# Design review: a minibinder against coproporphyrinogen III oxidase

The starting design was a helical minibinder of 77 residues, modelled against coproporphyrinogen III oxidase from Bacillaceae. All structures and outcomes here came from computation, and no affinity was measured.

Target sequence: MALEHEFYLVRDILQMDGIMHIKEKTILILDSVIIDDDLILYISDSLKWLPSKLVNFQGMSDYTGIAYYGITLFDQQSAPLLYRIFCGWRDLFLNAPSKLELTGSYIFPDEMDDMGEYEKLVFKKEDVLRQFEKMITLAEYLANGNCYIYHIGI

Starting design: DRRLELFIEFVEQRKDEKISKLLRDHEDLIRAIRSLAKELFGVDLTDEEARSILIDYAVGAAERGDLELVEQILEVV

The predicted pose of the binder on its target:
């Protein structure tokens, strides 16, 4: 069972209760995409450039990038760079073979841990392109204003 | 304890499925719990506080008879 990042396009800022139960409040969801955690991690350095807001039970504050475990808000200010980042990765991966093989993080798969290895990531190119193209679409809506994207971490 | 209450509320709101994913996929569960507390609740936990929360969670799992979950938690505390 793989970890996932969830992105929800909504019309209005939500209270924490609404965000925590957003799957049960489908009327609030204009559109959405789920992106694999391995893929988020692979592109994570570029995501750190995004202007964003951290959303938690104490309120909302200025942030950059995503909260890996928590909740992040993207607004119209985020839209230009969000769009260009995902377009860049989509365009790069268009050049990849249909079996997309990437090198992930250095990991220690055994708890006894006397050696590690780089995780091998294997995707169907079309699945990756579909995830990124959907995010690009969300960024286009975000650029128009009057909506927001909530990112819910793992 | 306030920190335990927040963790339990998180579990109830995110469903046990997400907690199981966090436990299975993270070798450094203490760091994950501390980061989660900071990002969702704005609370700075120490390693010992995070460990205490996990132990309390494991006690609850043991009372339910979920011995696989107990074993997973005890590996990291």
């Amino acid at each position: 069972m793989a970890l996932e990042h969830e992105f929800y396009l909504v019309r209005d800022i939500l209270q924490m209760d609404g965000i925590m139960h957003i799957k049960e409040k489908t009327i609030l969801i204009l559109d959405s995409v789920i992106i694999d955690d391995d893929l988020i991690l692979y592109i994570s350095d570029s995501l750190k450039w995004l202007p964003s807001k951290l959303v938690n039970f104490q309120g909302m504050s200025d942030y950059t990038g995503i909260a890996y475990y928590g909740i992040t808000l993207f607004d119209q200010q985020s839209a230009p760079l969000l769009y260009r980042i995902f377009c860049g990765w989509r365009d790069l991966f268009l050049n990849a073979p249909s079996k997309l093989e990437l090198t992930g993080s250095y990991i220690f798969p055994d708890e006894m841990d006397d050696m590690g290895e780089y995780e091998k990531l294997v995707f169907k190119k079309e699945d990756v392109l579909r995830q990124f193209e959907k995010m690009i679409t969300l960024a286009e809506y975000l650029a128009n204003g009057n909506c927001y994207i909530y990112h819910i971490g793992i | 304890d306030r920190r335990l209450e927040l963790f339990i509320e998180f579990v109830e709101q995110r469903k046990d499925e997400k907690i199981s994913k966090l436990l299975r996929d993270h070798e450094d569960l203490i760091r994950a719990i501390r980061s989660l507390a900071k990002e969702l609740f704005g609370v700075d936990l120490t390693d010992e506080e995070a460990r205490s929360i996990l132990i309390d969670y494991a006690v609850g799992a043991a009372e339910r008879g979920d011995l696989e979950l107990v074993e997973q938690i005890l590996e990291v505390v």

On the binder's first helix, Phe10 rested against target Met20, and Arg14 in the following loop met target Ile152. Glu17, Lys18 and Lys21 of the second helix covered the target's chain ends at Met1, Leu3 and Ile154. The third helix lay along the target loop around Tyr69 and reached target Phe57 through binder Leu40 and Phe41.

Each trial was made from and compared with the template, meaning the best design up to that point. Replacements were carried forward only when they improved on it.

## The third and fourth helices

Trial 1 made the replacement F41Y in the third helix, where the binder's phenylalanine lay against target Phe57. It was predicted to diminish binding. No reliable placement of the binder emerged, so any explanation is tentative, but the added hydroxyl may have been hard to accommodate in nonpolar surroundings.

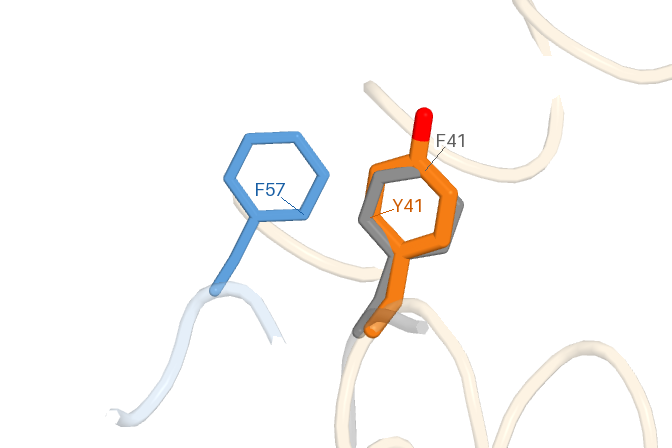
F41Y beside target Phe57, with the old side chain in gray, the new one in orange and target residues in blue. These views use one predicted model apiece and draw its polar contacts as dashes; only those that persist from model to model count as bonds in the text.

Trial 2 introduced V59K in the fourth helix, at a valine with no consistent target contact. Predicted binding was essentially unchanged. The lysine did not engage the target either, as might be expected of a position away from the interface.

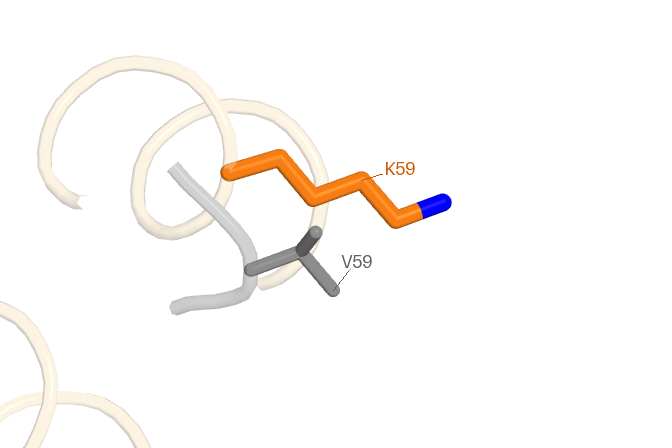
V59K, with no target residue near enough to be drawn.

## Around target Met20 and the Tyr69 loop

Trial 3 paired Q13N in the first helix with L22F in the second. Binder Gln13 had grazed target Met20 and His21, and binder Leu22 had brushed target Tyr69 and Ile154. The pair left predicted binding about level and was not kept. In a shifted pose, the asparagine had no regular partner, while the phenylalanine settled against target Tyr69. Binder Ala32 and Ser35 lost contact with that ring, so gains and losses may have cancelled.

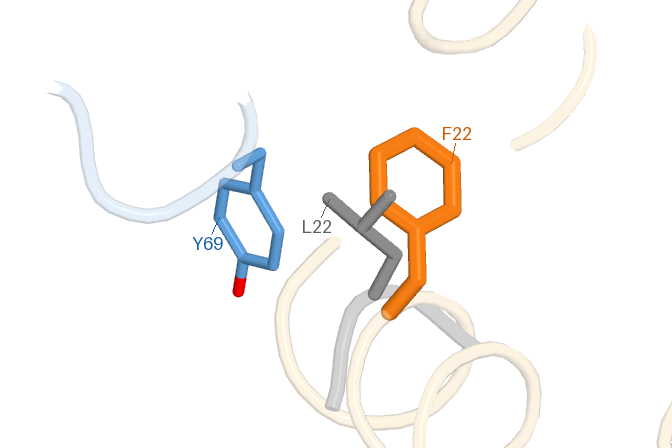
L22F beside target Tyr69, with the old binder superimposed on the new pose.

Trial 4 combined Q13R, at the same glutamine, with S35T, at a third-helix serine that leaned on target Tyr69. Together they were predicted to boost binding, and both entered the template. The arginine still only grazed target Met20 and His21, and the threonine stayed on target Tyr69. These contacts did not explain the gain, and neither replacement could be credited alone.

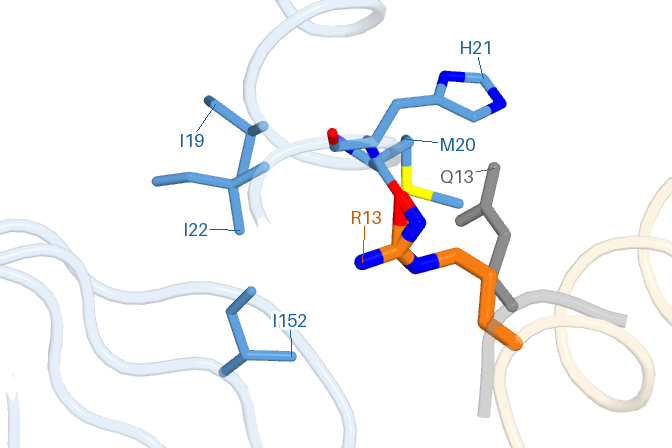
Q13R near target Met20, His21 and Ile152, with the old binder superimposed on the new pose.

Trial 5 tested E39I in the third helix. Binder Glu39 had touched target Ala67 and formed hydrogen bonds to target Asn56 and the backbone of target Tyr68, Tyr69 and Gly70. The prediction was for diminished binding. Isoleucine kept only a glancing contact with target Asn56. Its hydrocarbon side chain cannot accept hydrogen bonds, which probably cost the binder its hold on the loop.

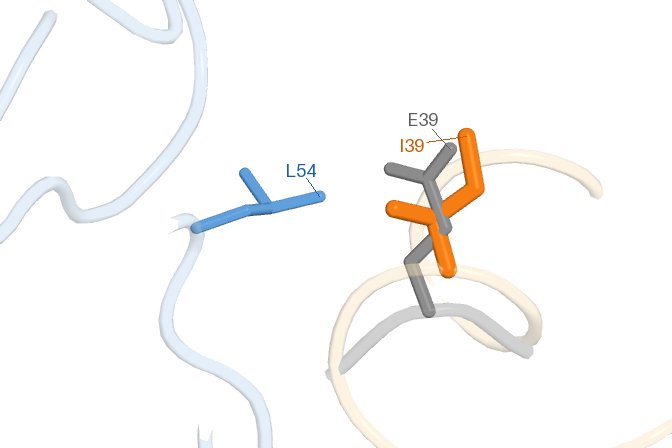
E39I near target Leu54, with the old binder superimposed on the new pose.

## The target's chain ends and neighbouring loops

In trial 6, K18L replaced a second-helix lysine that lay against the target's terminal Ile154. This was predicted to diminish binding, although the leucine kept that contact and also reached target Tyr69. A positive charge may have suited the neighbourhood of the terminal carboxylate better than extra nonpolar surface did.

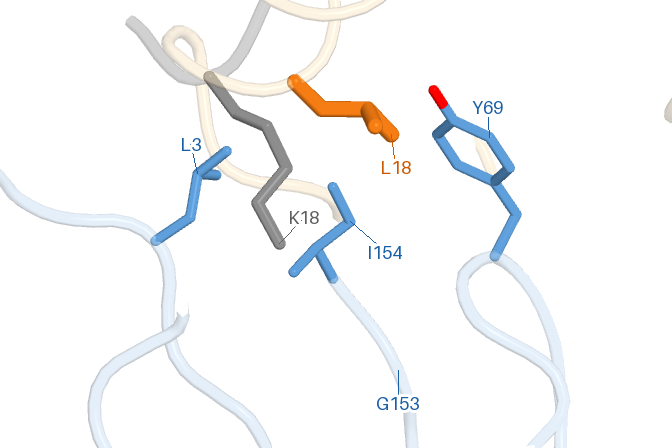
K18L with target Leu3, Tyr69, Gly153 and Ile154.

Trial 7 joined H26Y, at a binder loop histidine without a regular target partner, to L36K, at a third-helix leucine resting on target Tyr69. Binding was predicted to diminish. The pose moved, and the new tyrosine met target Leu3 and Ile154 and hydrogen-bonded to target Asp37 and Tyr68. The lysine bonded to the backbone of target Tyr69 and Ile154, while binder Arg14 lost its bond to the latter. That loss, or partial burial of the lysine's charge, may have outweighed the new contacts.

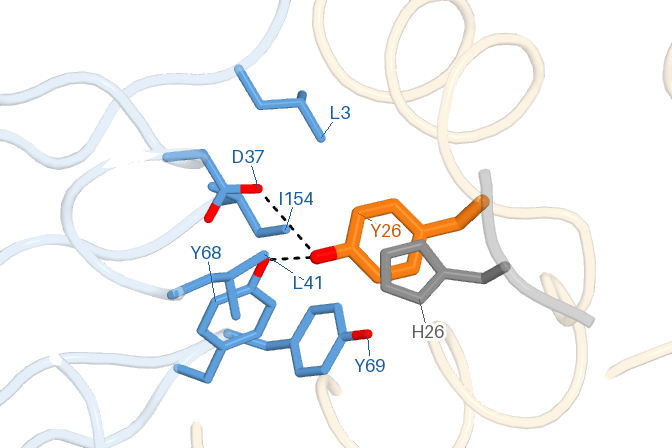
H26Y among target Leu3, Asp37, Tyr68, Tyr69 and Ile154.

Trial 8 made L40Y in the third helix, where the leucine touched target Ile71 and shared a backbone hydrogen bond with target Phe57. It was predicted to diminish binding sharply, and the complex could no longer be modelled with confidence. Tyrosine was plausibly too bulky for a spot where the backbones approached so closely.

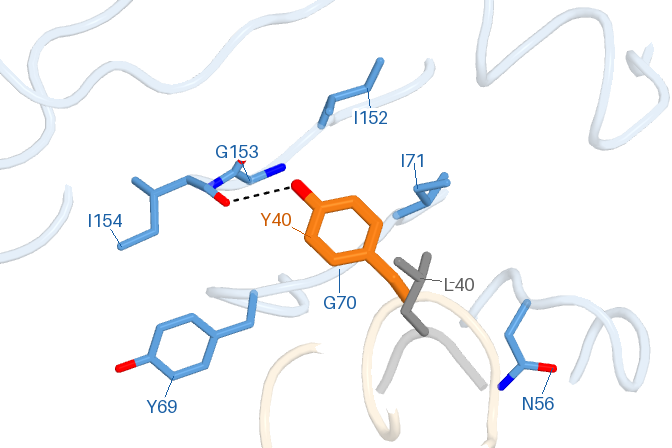
L40Y with target Asn56, Tyr69, Gly70, Ile71 and Ile152 through Ile154.

Trial 9 took L22F by itself, at a leucine that only skimmed target Tyr69. The replacement was predicted to boost binding and joined the template. Phenylalanine packed against that tyrosine, and salt bridges appeared from binder Lys15 to target Glu4 and from binder Lys18 to target Glu6. The larger ring probably closed a gap. In trial 3, Q13N or the different template may have masked this benefit.

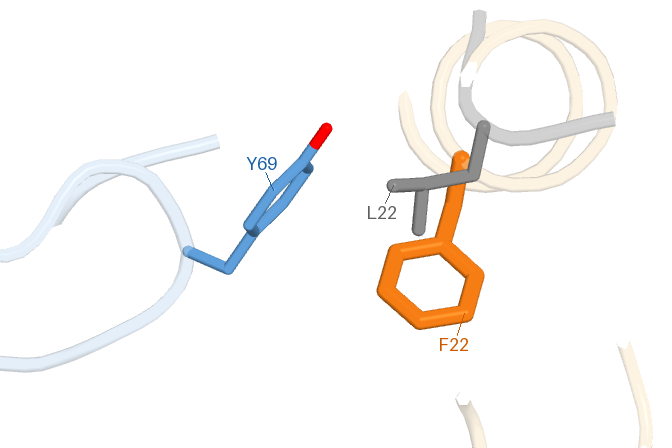
L22F and target Tyr69, with the old binder superimposed on the new pose.

## The target's Met20 helix and the interface margins

Trial 10 applied the reversion R13Q. In this template, binder Arg13 bonded to the backbone of target Met20, lay against target His21 and formed a salt bridge with target Glu24. Predicted binding hardly moved, and arginine stayed. Glutamine made only light contact with target Met20 and His21, suggesting that the arginine's interactions brought little net benefit.

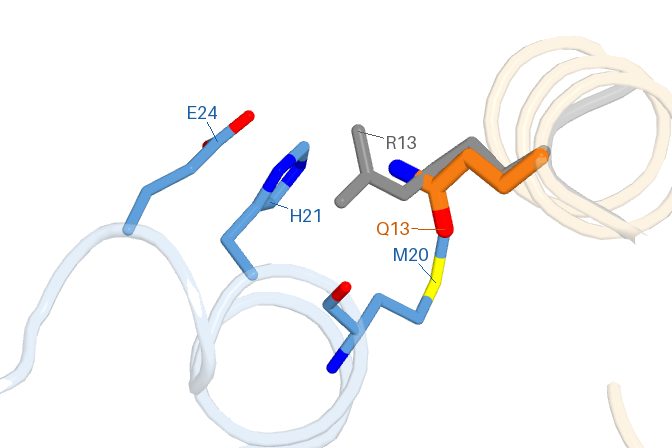
R13Q with target Met20, His21 and Glu24.

Trial 11 placed F10L in the first helix, where the phenylalanine sat against target Met20. This was predicted to diminish binding. The binder shifted, the leucine met target Tyr69 instead, and binder Arg3 and Leu6 came away from target Phe57, with Leu6 also leaving target Met20. The aromatic ring seemed to help seat the whole helix.

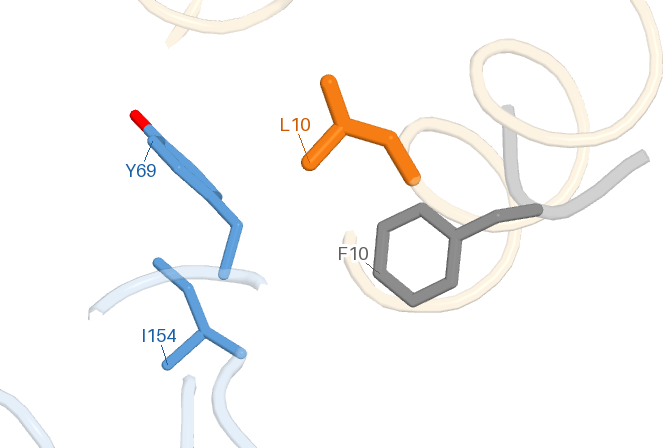
F10L near target Tyr69 and Ile154, with the old binder superimposed on the new pose.

Trial 12 tested E9D next door. Binder Glu9 touched target Met20 and hydrogen-bonded to target His21, while lying near the like charge of target Asp17. Diminished binding was predicted. Aspartate kept the methionine contact and avoided the nearby charge, but lost the bond to the histidine. Here, reach may have mattered more than relief from repulsion.

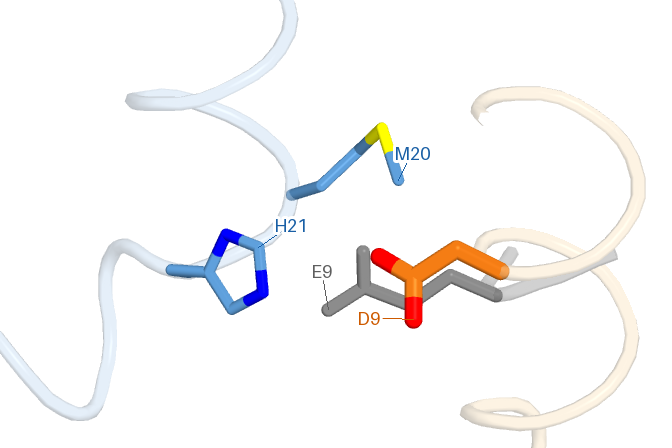
E9D with target Met20 and His21.

Trial 13 introduced L29P early in the third helix, at a leucine with no sustained target contact. It was predicted to boost binding and was carried forward. Proline also stayed off the target, but binder Lys21 gained a hydrogen bond to target Tyr68, and binder Leu36 came against target Tyr69. Proline restricts the backbone and is often tolerated near a helix start, so it may have helped position the helices.

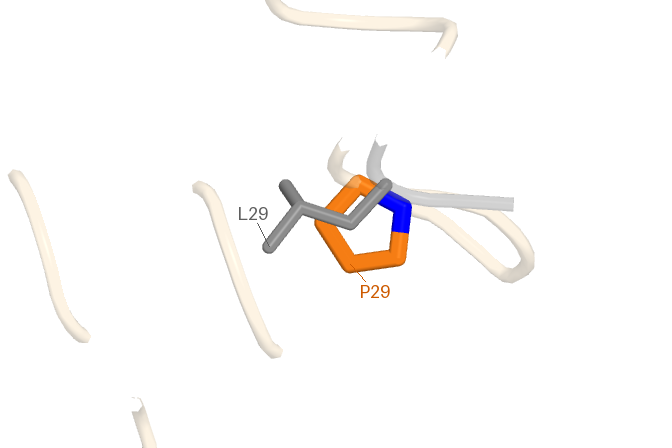
L29P, with no target residue close enough to be shown.

Trial 14 combined E9M and F10K. Both original binder residues rested on target Met20, and the glutamate also bonded to target His21. The pair was predicted to diminish binding greatly. Methionine kept only the Met20 contact, while lysine, in an altered pose, bonded to the backbone of target Tyr69, Gly153 and Ile154. Binder Arg14 and Lys18 lost their bonds to the target's tail, and Lys18 lost its salt bridge. The new charge may have displaced them, though its effect was not isolated.

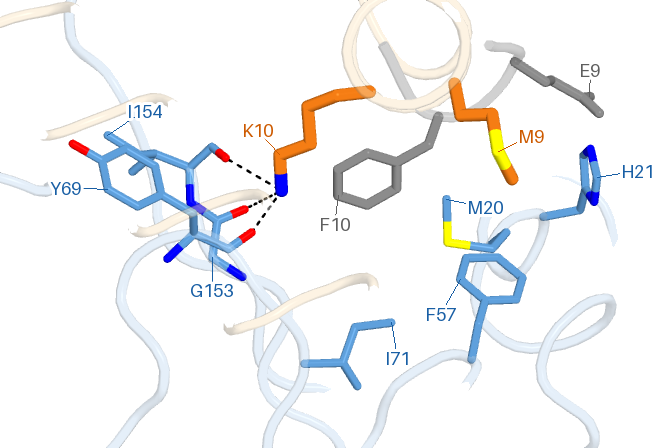
E9M and F10K among target Met20, His21, Phe57, Tyr69, Gly153 and Ile154.

## The target's acidic residues and the Phe57 patch

Trial 15 made K21M in the second helix, where the lysine lay across target Leu3 and Ile154 and hydrogen-bonded to target Tyr68. Binding was predicted to diminish steeply. Methionine preserved both nonpolar contacts but not the hydrogen bond. This pointed to a need for the charged, hydrogen-donating tip, possibly also because target Asp37 was nearby.

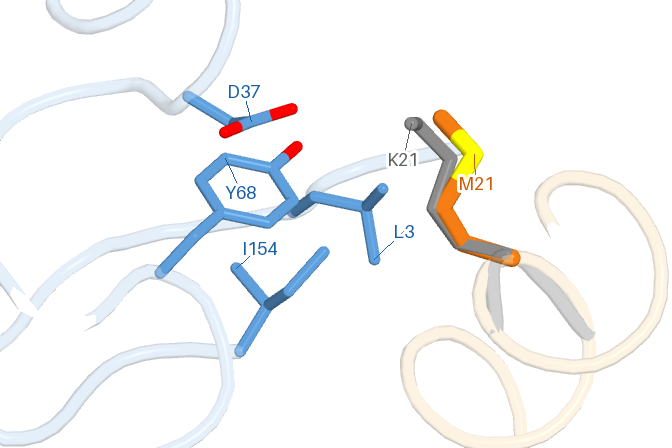
K21M with target Leu3, Asp37, Tyr68 and Ile154.

Trial 16 brought R3E and R13Y into the first helix. Binder Arg3 had leaned on target Phe57, and binder Arg13 had engaged target Glu24 and the backbone of target Met20. The combination was predicted to diminish binding. The glutamate still touched target Phe57, and the tyrosine met target His21 and hydrogen-bonded to target Glu24, while binder Arg14 lost its bond to target Gly153. A more negative helix may have been a poorer match for this acidic surface.

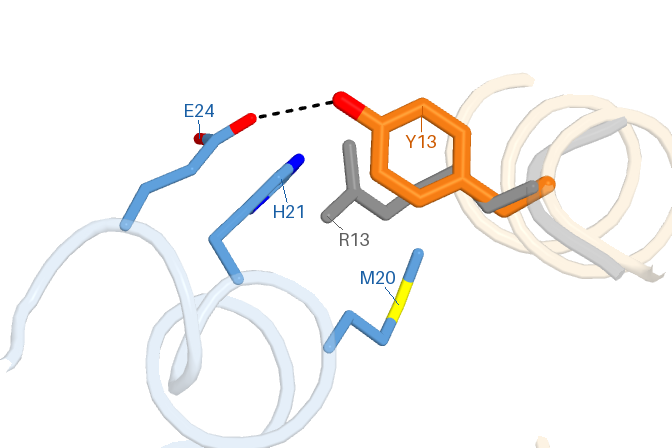
R13Y with target Met20, His21 and Glu24.

Trial 17 tested K21R at the lysine contacting target Leu3, Tyr68 and Ile154. Predicted binding held steady, so lysine remained. Arginine reproduced those contacts and added a salt bridge to target Asp37, but binder Lys18 lost its bridge to target Glu6 and binder Arg14 its packing against target Ile154. Either long, positive side chain appeared to serve.

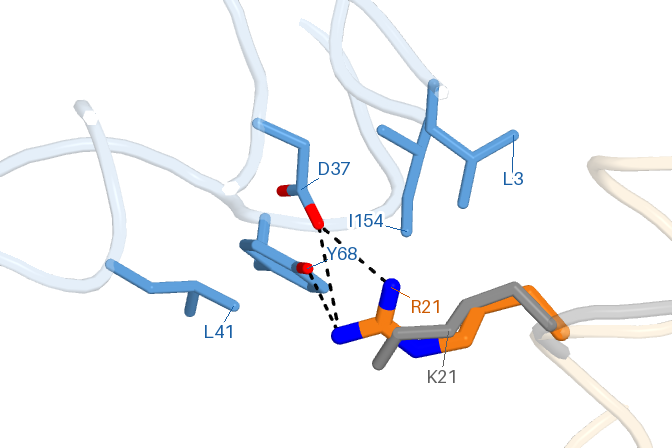
K21R with target Leu3, Asp37, Leu41, Tyr68 and Ile154.

Trial 18 paired E9D with F41M. Binder Glu9 contacted target Met20 and His21, while binder Phe41 sat among target Met16, Met20 and Phe57. No clear change in binding was predicted, and neither replacement was kept. The new methionine touched target Met16 and Phe57, and this time aspartate retained the bond to target His21. That may explain the contrast with trial 12, although both the template and position 41 differed.

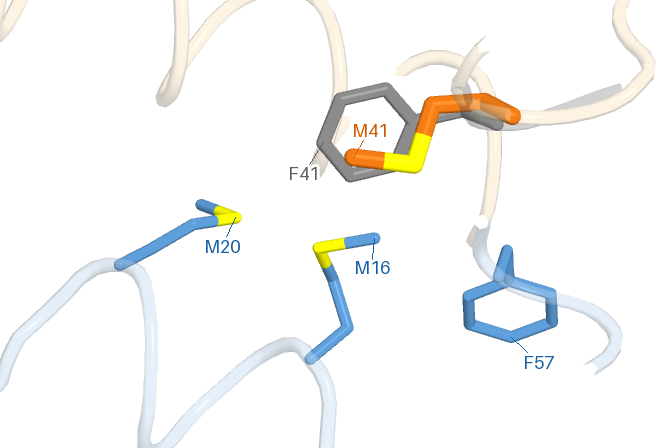
F41M with target Met16, Met20 and Phe57.

Trial 19 made K15T in the loop after the first helix, where the lysine formed a salt bridge with target Glu4. The replacement was predicted to boost binding and was adopted. Threonine had no lasting target contact, and binder Lys18 lost a hydrogen bond to target Gly153, so the contacts did not account for the improvement.

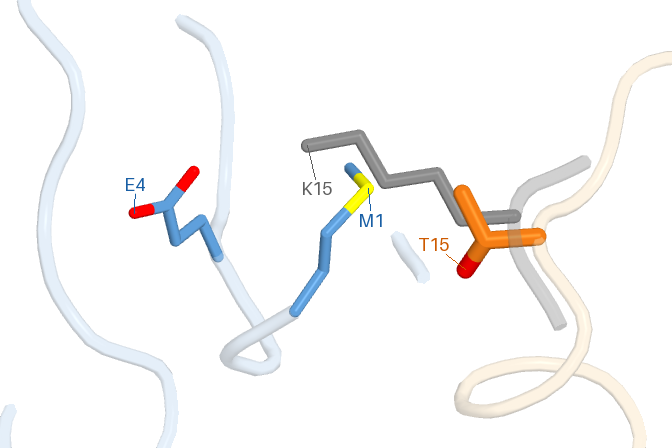
K15T near target Met1 and Glu4.

## The interface as a whole

The best design carried Q13R, K15T, L22F, L29P and S35T. Together these were predicted to boost binding far above that of the starting design, and the interface was modelled with confidence.

Final design: DRRLELFIEFVERRTDEKISKFLRDHEDPIRAIRTLAKELFGVDLTDEEARSILIDYAVGAAERGDLELVEQILEVV

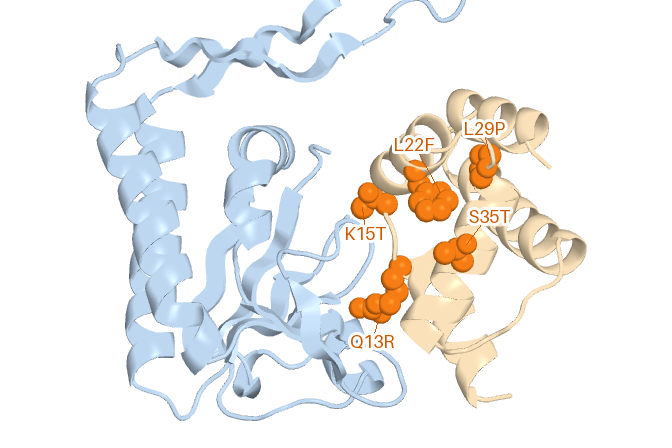
The final complex, with the target in pale blue, the binder in pale orange and side chains that differ from the start as orange spheres.

The predictions favored nonpolar side chains over the target's methionines and aromatic loops: binder Phe10 on target Met20, binder Phe22 and Leu36 on target Tyr69, and binder Phe41 among target Met16, Met20 and Phe57. Methionine was tolerated at position 41 alongside E9D. Leucine suited binder position 40, where the backbone bonded to target Phe57.

Around this core, they favored long polar side chains. Binder position 21 needed lysine or arginine, although its hydrogen bond to target Tyr68 was absent from the final model. Lysine was preferred at binder position 18 and glutamate at 39, while glutamate was the safer choice at 9. Position 13 accepted arginine or glutamine, and binder Thr15 and Pro29 helped without steadily touching the target.

The predictions argued against tyrosine at binder positions 40 and 41, loss of the ring at 10, and nonpolar replacements at 18, 21 and 39. The pairs H26Y with L36K and R3E with R13Y were also disfavored. Added contacts alone were a poor guide to predicted binding, since a replacement could gain partners locally while disturbing the fit elsewhere.